How can a small protein grip a surface where greasy side chains lie among charged groups and exposed backbone? It has to cover the hydrophobic parts while leaving the polar ones with a hydrogen-bonding partner or with water. That was the problem posed by this site on a GAF domain-containing protein from Sphingomonas. Every structure and change in binding described here was computed by a predictive model, and none was measured.

Target sequence: MAVAASGLIDSHRDPRLMALAKRTRVTLHAQWAGVTVISAESQHVIAASGGMLGIYRRSTSISSYVVNAPDAPFVVLDASKDERLAGSPFVYDGLIRFYAGVAFRDRDGHALGALCITDAEPRDSFSDEEIALLTAFAGEVVA

Starting binder, a helical protein of 78 residues: EPSTAVKAISKYINDHYLGVSQELSEGQVAEKLMFILLSNAKALERAYKKIEAELESESDKKELKQIIEDVKEVVRKE

Computed backbone of the complex, before any changes:
Amino acid sequence: MAVAASGLIDSHRDPRLMALAKRTRVTLHAQWAGVTVISAESQHVIAASGGMLGIYRRSTSISSYVVNAPDAPFVVLDASKDERLAGSPFVYDGLIRFYAGVAFRDRDGHALGALCITDAEPRDSFSDEEIALLTAFAGEVVA
Amino acid sequence: EPSTAVKAISKYINDHYLGVSQELSEGQVAEKLMFILLSNAKALERAYKKIEAELESESDKKELKQIIEDVKEVVRKE
Repeated sequence: MAVAASGLIDSHRDPRLMALAKRTRVTLHAQWAGVTVISAESQHVIAASGGMLGIYRRSTSISSYVVNAPDAPFVVLDASKDERLAGSPFVYDGLIRFYAGVAFRDRDGHALGALCITDAEPRDSFSDEEIALLTAFAGEVVA
Repeated sequence: EPSTAVKAISKYINDHYLGVSQELSEGQVAEKLMFILLSNAKALERAYKKIEAELESESDKKELKQIIEDVKEVVRKE
């Protein structure tokens, strides 16, 4: 199913998606925001603001949790305290402490990836209003 | 064409963080190093020490040091 998203993988550095990542990052006050597409073996950060774009191994991807249960946001206030994330080099090296992600879907309803934000510092909360904003932004990925 | 030092930084980032092999330009390497530094300065120090240990040439080690110092200077001005 993730391979069926070939059009989005080809959208690397799409100006619209780059602008969406920036609006997401600024609006939610994050260090980093990214549009990620999850394939069978890889995560493809096809647009981002505040840092890293590119291809990642899926096993190091926090966004795989979003795609695996796409009907709910995935919010981790402090990833250093989450046993599921202990194997990620971004977590054990202290690059990601806060993560929030919401799935985006193709027109057939298949979850293709996540719109996500991260901080190197934990957050005390992530409100329902903040989740609603992230969800609205995720709805703009496949427009 | 990336230098030996840029290739060594790229290999470290690919192997340690990304889990894939891809060619990174000097600009992309600098961007990723800035992200690491802004997130956790100790992670940059660990990367520097490991990359330096893989280089044999003193000129390559000097270039690595210069790249790291340039990244730190850009971040300090921000």

Each variant was compared with the reference, the best design up to that point, beginning with this sequence.

L18T, at the end of the binder's first helix, was predicted to bind better. Like leucine, threonine rested against target Y56 and shared a backbone hydrogen bond with target R57. Binder H16 gained a contact with target P89, but the unchanged partners of position 18 offered no clear explanation. The mutation was carried forward.

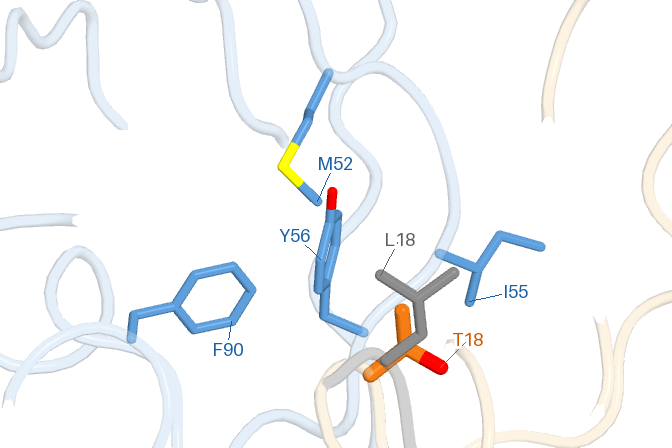
L18T with target M52, I55, Y56 and F90; in the close-ups, the old side chain is gray, the new one orange and the target residues blue. Only one of the repeated predictions is pictured each time, with dashes for its possible hydrogen bonds; only those that persist from model to model count as bonds in the text.

With K32F, in the second helix, the design was predicted to bind far better. Lysine had lain against target M52 and hydrogen-bonded to the backbone of target L53. Phenylalanine gave up that bond but reached both M52 and target F90, suggesting that an aromatic ring suited this hydrophobic patch better than a charged chain. Nearby, binder F35 shifted from M52 to F90, binder Q28 met M52, and binder Q22 bonded to the backbone of target I55. This variant became the reference.

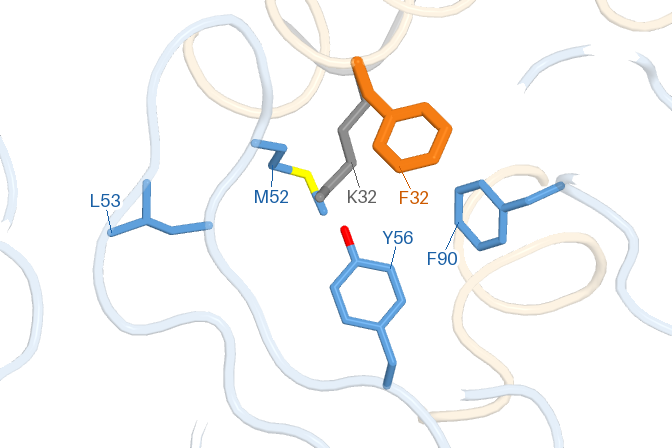
K32F with target M52, L53, Y56 and F90.

V20G, in the loop after the first helix, was predicted to bind far worse and was dropped. Valine had covered target I55, Y56 and R57, whereas glycine made no lasting contact. Binder Q22, Q28 and F35 also lost packing, although binder A43 gained some against target D93. Removing the side chain probably both uncovered the target strand and loosened the loop.

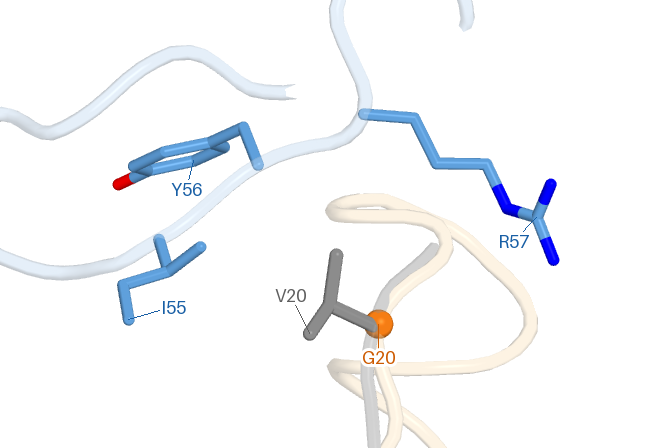
V20G with target I55, Y56 and R57.

Predicted binding was worse for Y17F, in the first helix, so tyrosine stayed. The ring still lay against target P89, F90 and L95, but the hydrogen bond and packing with target D93 were gone. Since the two residues differ only by a hydroxyl, that group's bond to the aspartate appeared to be useful.

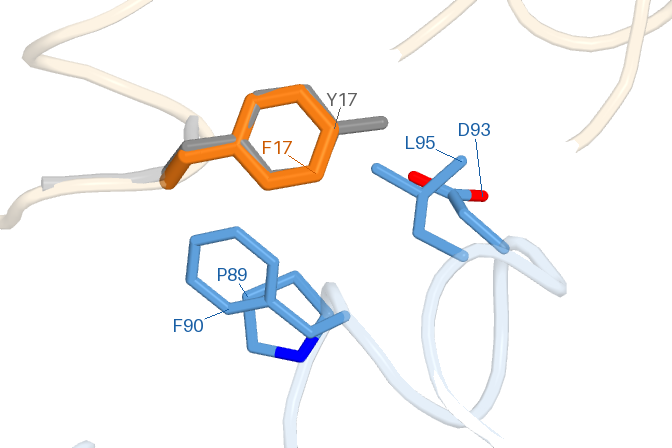
Y17F with target P89, F90, D93 and L95.

E31I left predicted binding about the same and was not adopted. At this second-helix position, glutamate had touched target M52, and isoleucine touched target G51 as well. A more hydrophobic side chain brought no evident benefit here.

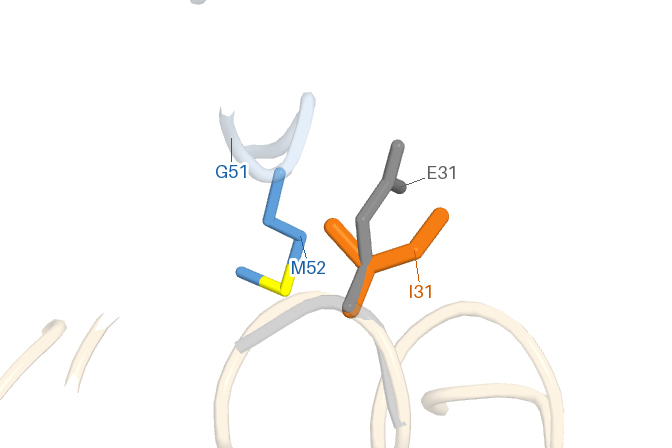
E31I with target G51 and M52.

The Y17R variant was predicted to bind far worse and was discarded. It could not be placed reliably on the target, so its contacts were unknown. A flexible, charged arginine was presumably a poor substitute for a ring lying among target P89, F90 and L95, even with the acidic target D93 close by.

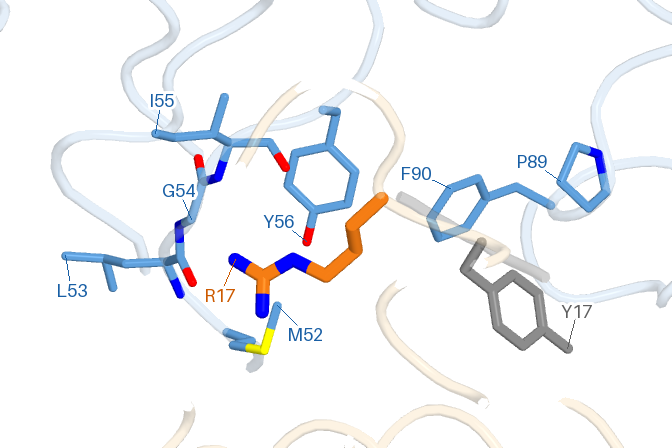
Y17R, laid onto the reference's pose, with target M52, L53, G54, I55, Y56, P89 and F90.

N40T, in the loop after the second helix, was also predicted to bind far worse, and the reference stood. Asparagine had hydrogen-bonded to the backbone of target D93, while threonine only grazed target L95. Both are polar, but the shorter, branched threonine probably could not reach the same partner.

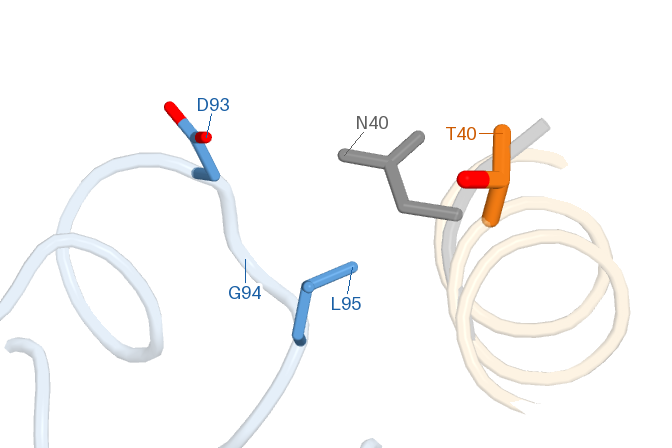
N40T with target D93, G94 and L95.

For H16Q, in the first helix, the prediction was worse binding. Glutamine preserved the hydrogen bond to target D93 but lost histidine's contact with target P89, and binder F35 replaced binder Q28 against target M52. The ring seemed to offer packing that a hydrogen bond alone did not replace, and histidine was retained.

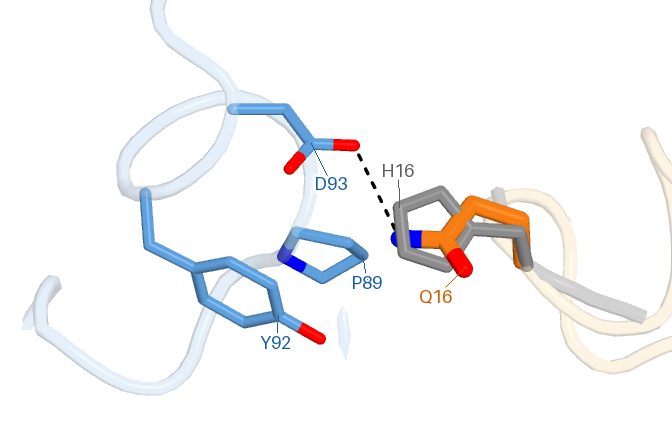
H16Q with target P89, Y92 and D93.

T18S was predicted to bind worse, so threonine remained. Serine kept the backbone bond to target R57 but left target Y56, touching R57 and target T60 instead. Among other shifts, binder Q22 lost its hold on target I55, while binder V20 gained a backbone bond there. Taken with the leucine result, this suggested that position 18 favored a compact side chain still able to reach Y56.

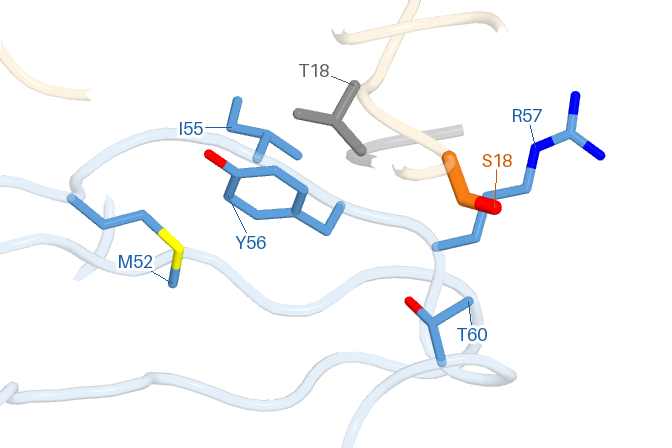
T18S with target M52, I55, Y56, R57 and T60.

L38Q, late in the second helix, made essentially no difference to predicted binding and was set aside. Leucine and glutamine each just brushed target Q31, so there was apparently little hydrophobic contact to lose.

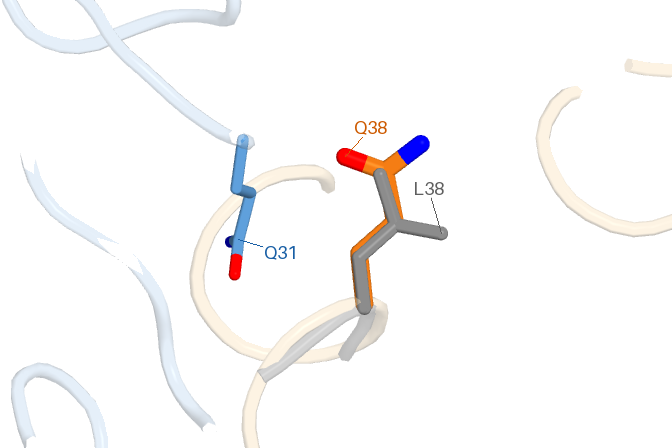
L38Q with target Q31.

At the next position, S39D was predicted to bind far worse and was rejected. Serine had hydrogen-bonded to target Q31 and sat against target L95. No dependable arrangement emerged for the aspartate variant. One plausible reason was the cost of pushing a larger, negative group against that leucine and near target D93.

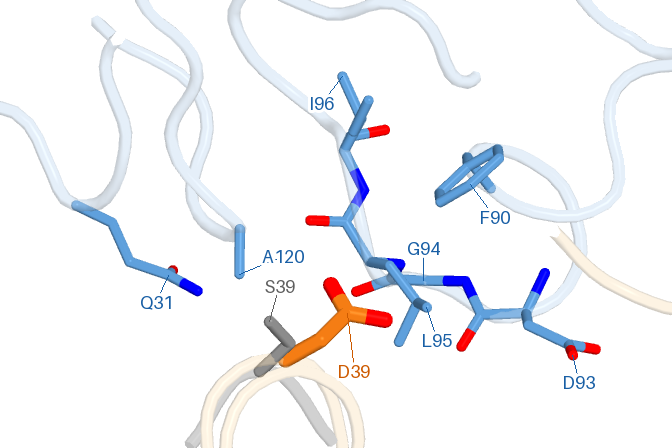
S39D, laid onto the reference's pose, with target Q31, F90, D93, G94, L95, I96 and A120.

L38R was predicted to bind better and joined L18T+K32F in the reference. Where leucine had scarcely reached target Q31, arginine formed a hydrogen bond to the backbone of target G50. Glutamine had changed little here, so the gain probably came from arginine's reach and donor groups more than from polarity alone.

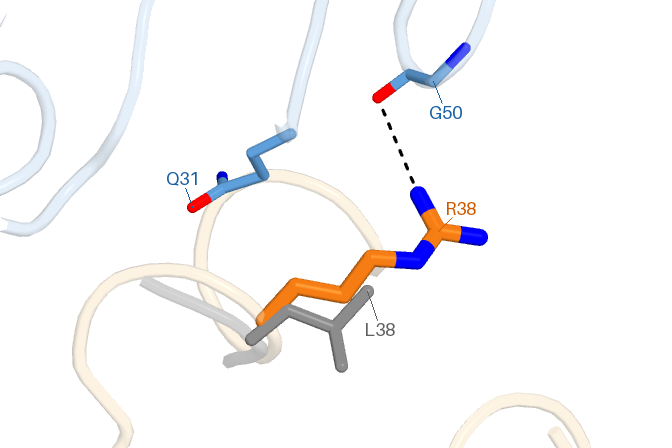
L38R with target Q31 and G50.

Predicted binding was about unchanged by K62E, which was not kept. Neither residue made steady contact with the target from this spot in the fourth helix, which likely explained the indifference to a charge reversal.

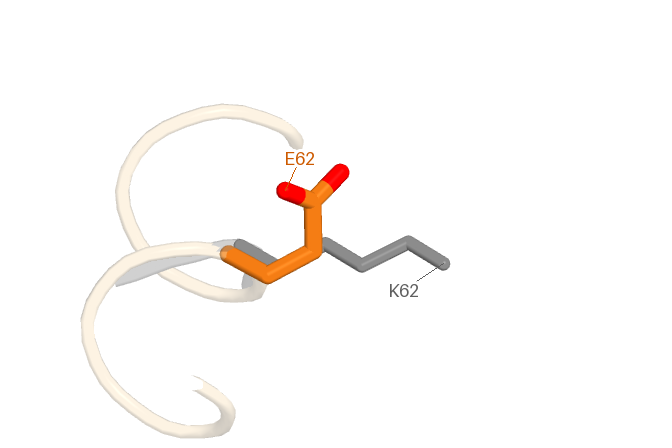
K62E, with no target residue near enough to be drawn.

F32I was predicted to bind worse, leaving phenylalanine in place. In the reference the ring spanned target M52, Y56 and F90, but isoleucine merely skimmed M52. Binder L24 and Q28 lost their contacts too. A new salt bridge from binder E31 to target R13 and packing of binder F35 on M52 did not compensate. Hydrophobicity alone thus seemed insufficient without the ring's length and breadth.

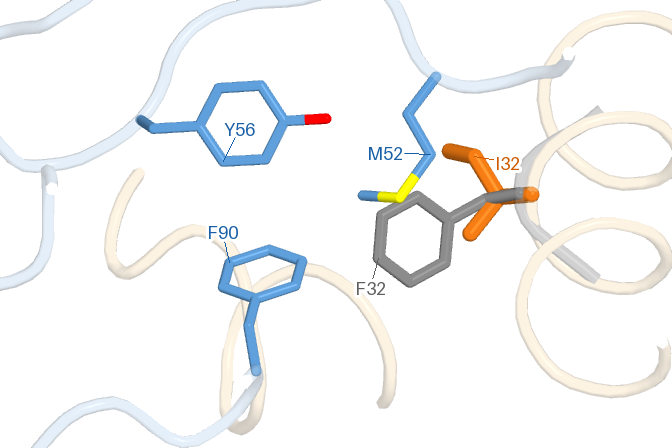
F32I with target M52, Y56 and F90.

E31D was predicted to bind about as well as the reference and was not carried forward. The shorter acid still touched target M52. Together with the isoleucine variant, it marked binder position 31 as tolerant despite lying at the interface.

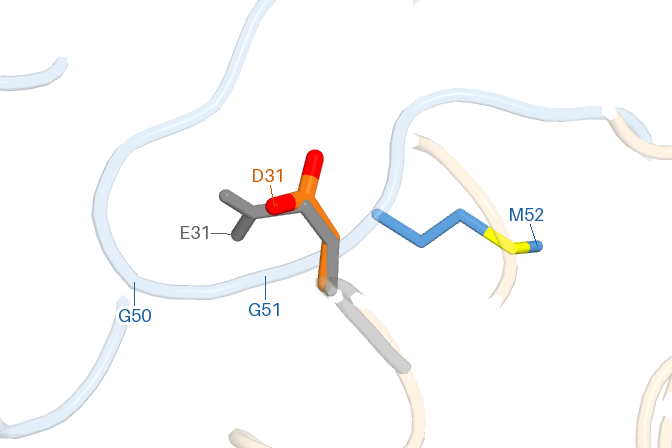
E31D with target G50, G51 and M52.

E26L, early in the second helix, likewise had no clear effect on predicted binding and was left out. Neither side chain engaged the target steadily, and binder Y17 lost its packing against target D93 at no apparent cost.

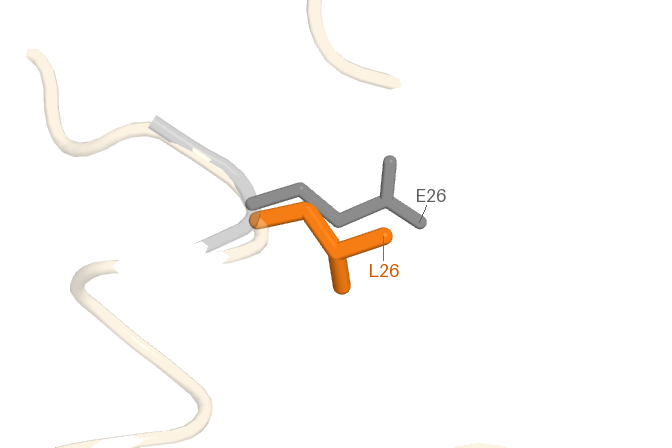
E26L, with no target residue near enough to be drawn.

The best design overall was L18T+K32F+L38R. It was predicted to bind far better than the start, with a confidently modelled interface.

Final sequence: EPSTAVKAISKYINDHYTGVSQELSEGQVAEFLMFILRSNAKALERAYKKIEAELESESDKKELKQIIEDVKEVVRKE

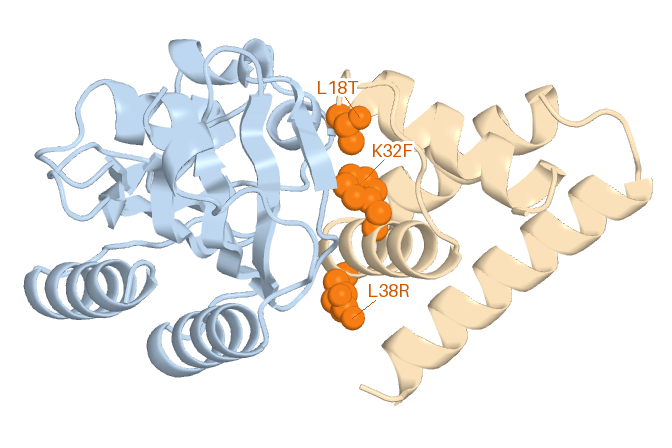
The final complex, with the target pale blue, the binder pale orange and the side chains of L18T+K32F+L38R as orange spheres.

For this target, the predictions favored aromatic rings over the hydrophobic patch: binder F32 across target M52, Y56 and F90, and binder Y17 against target P89, F90 and L95, with its hydroxyl bonded to target D93. Along the target strand from I55 to R57, they favored compact, branched residues in binder T18 and V20. Binder F35 and I36 added packing, and binder R46 formed a salt bridge with D93, though no variant tested these three.

Around that core, the predictions preferred polar groups of suitable reach: binder H16 to target D93, a small binder S39 to target Q31, and binder N40 and R38 to the backbones of target D93 and G50, respectively. Binder positions 26, 31 and 62 tolerated the mutations tried. The binder changes to avoid were losing a ring at 16, 17 or 32, removing the hydroxyl at 17, trimming the side chain at 18, 20 or 40, and placing an acid at 39.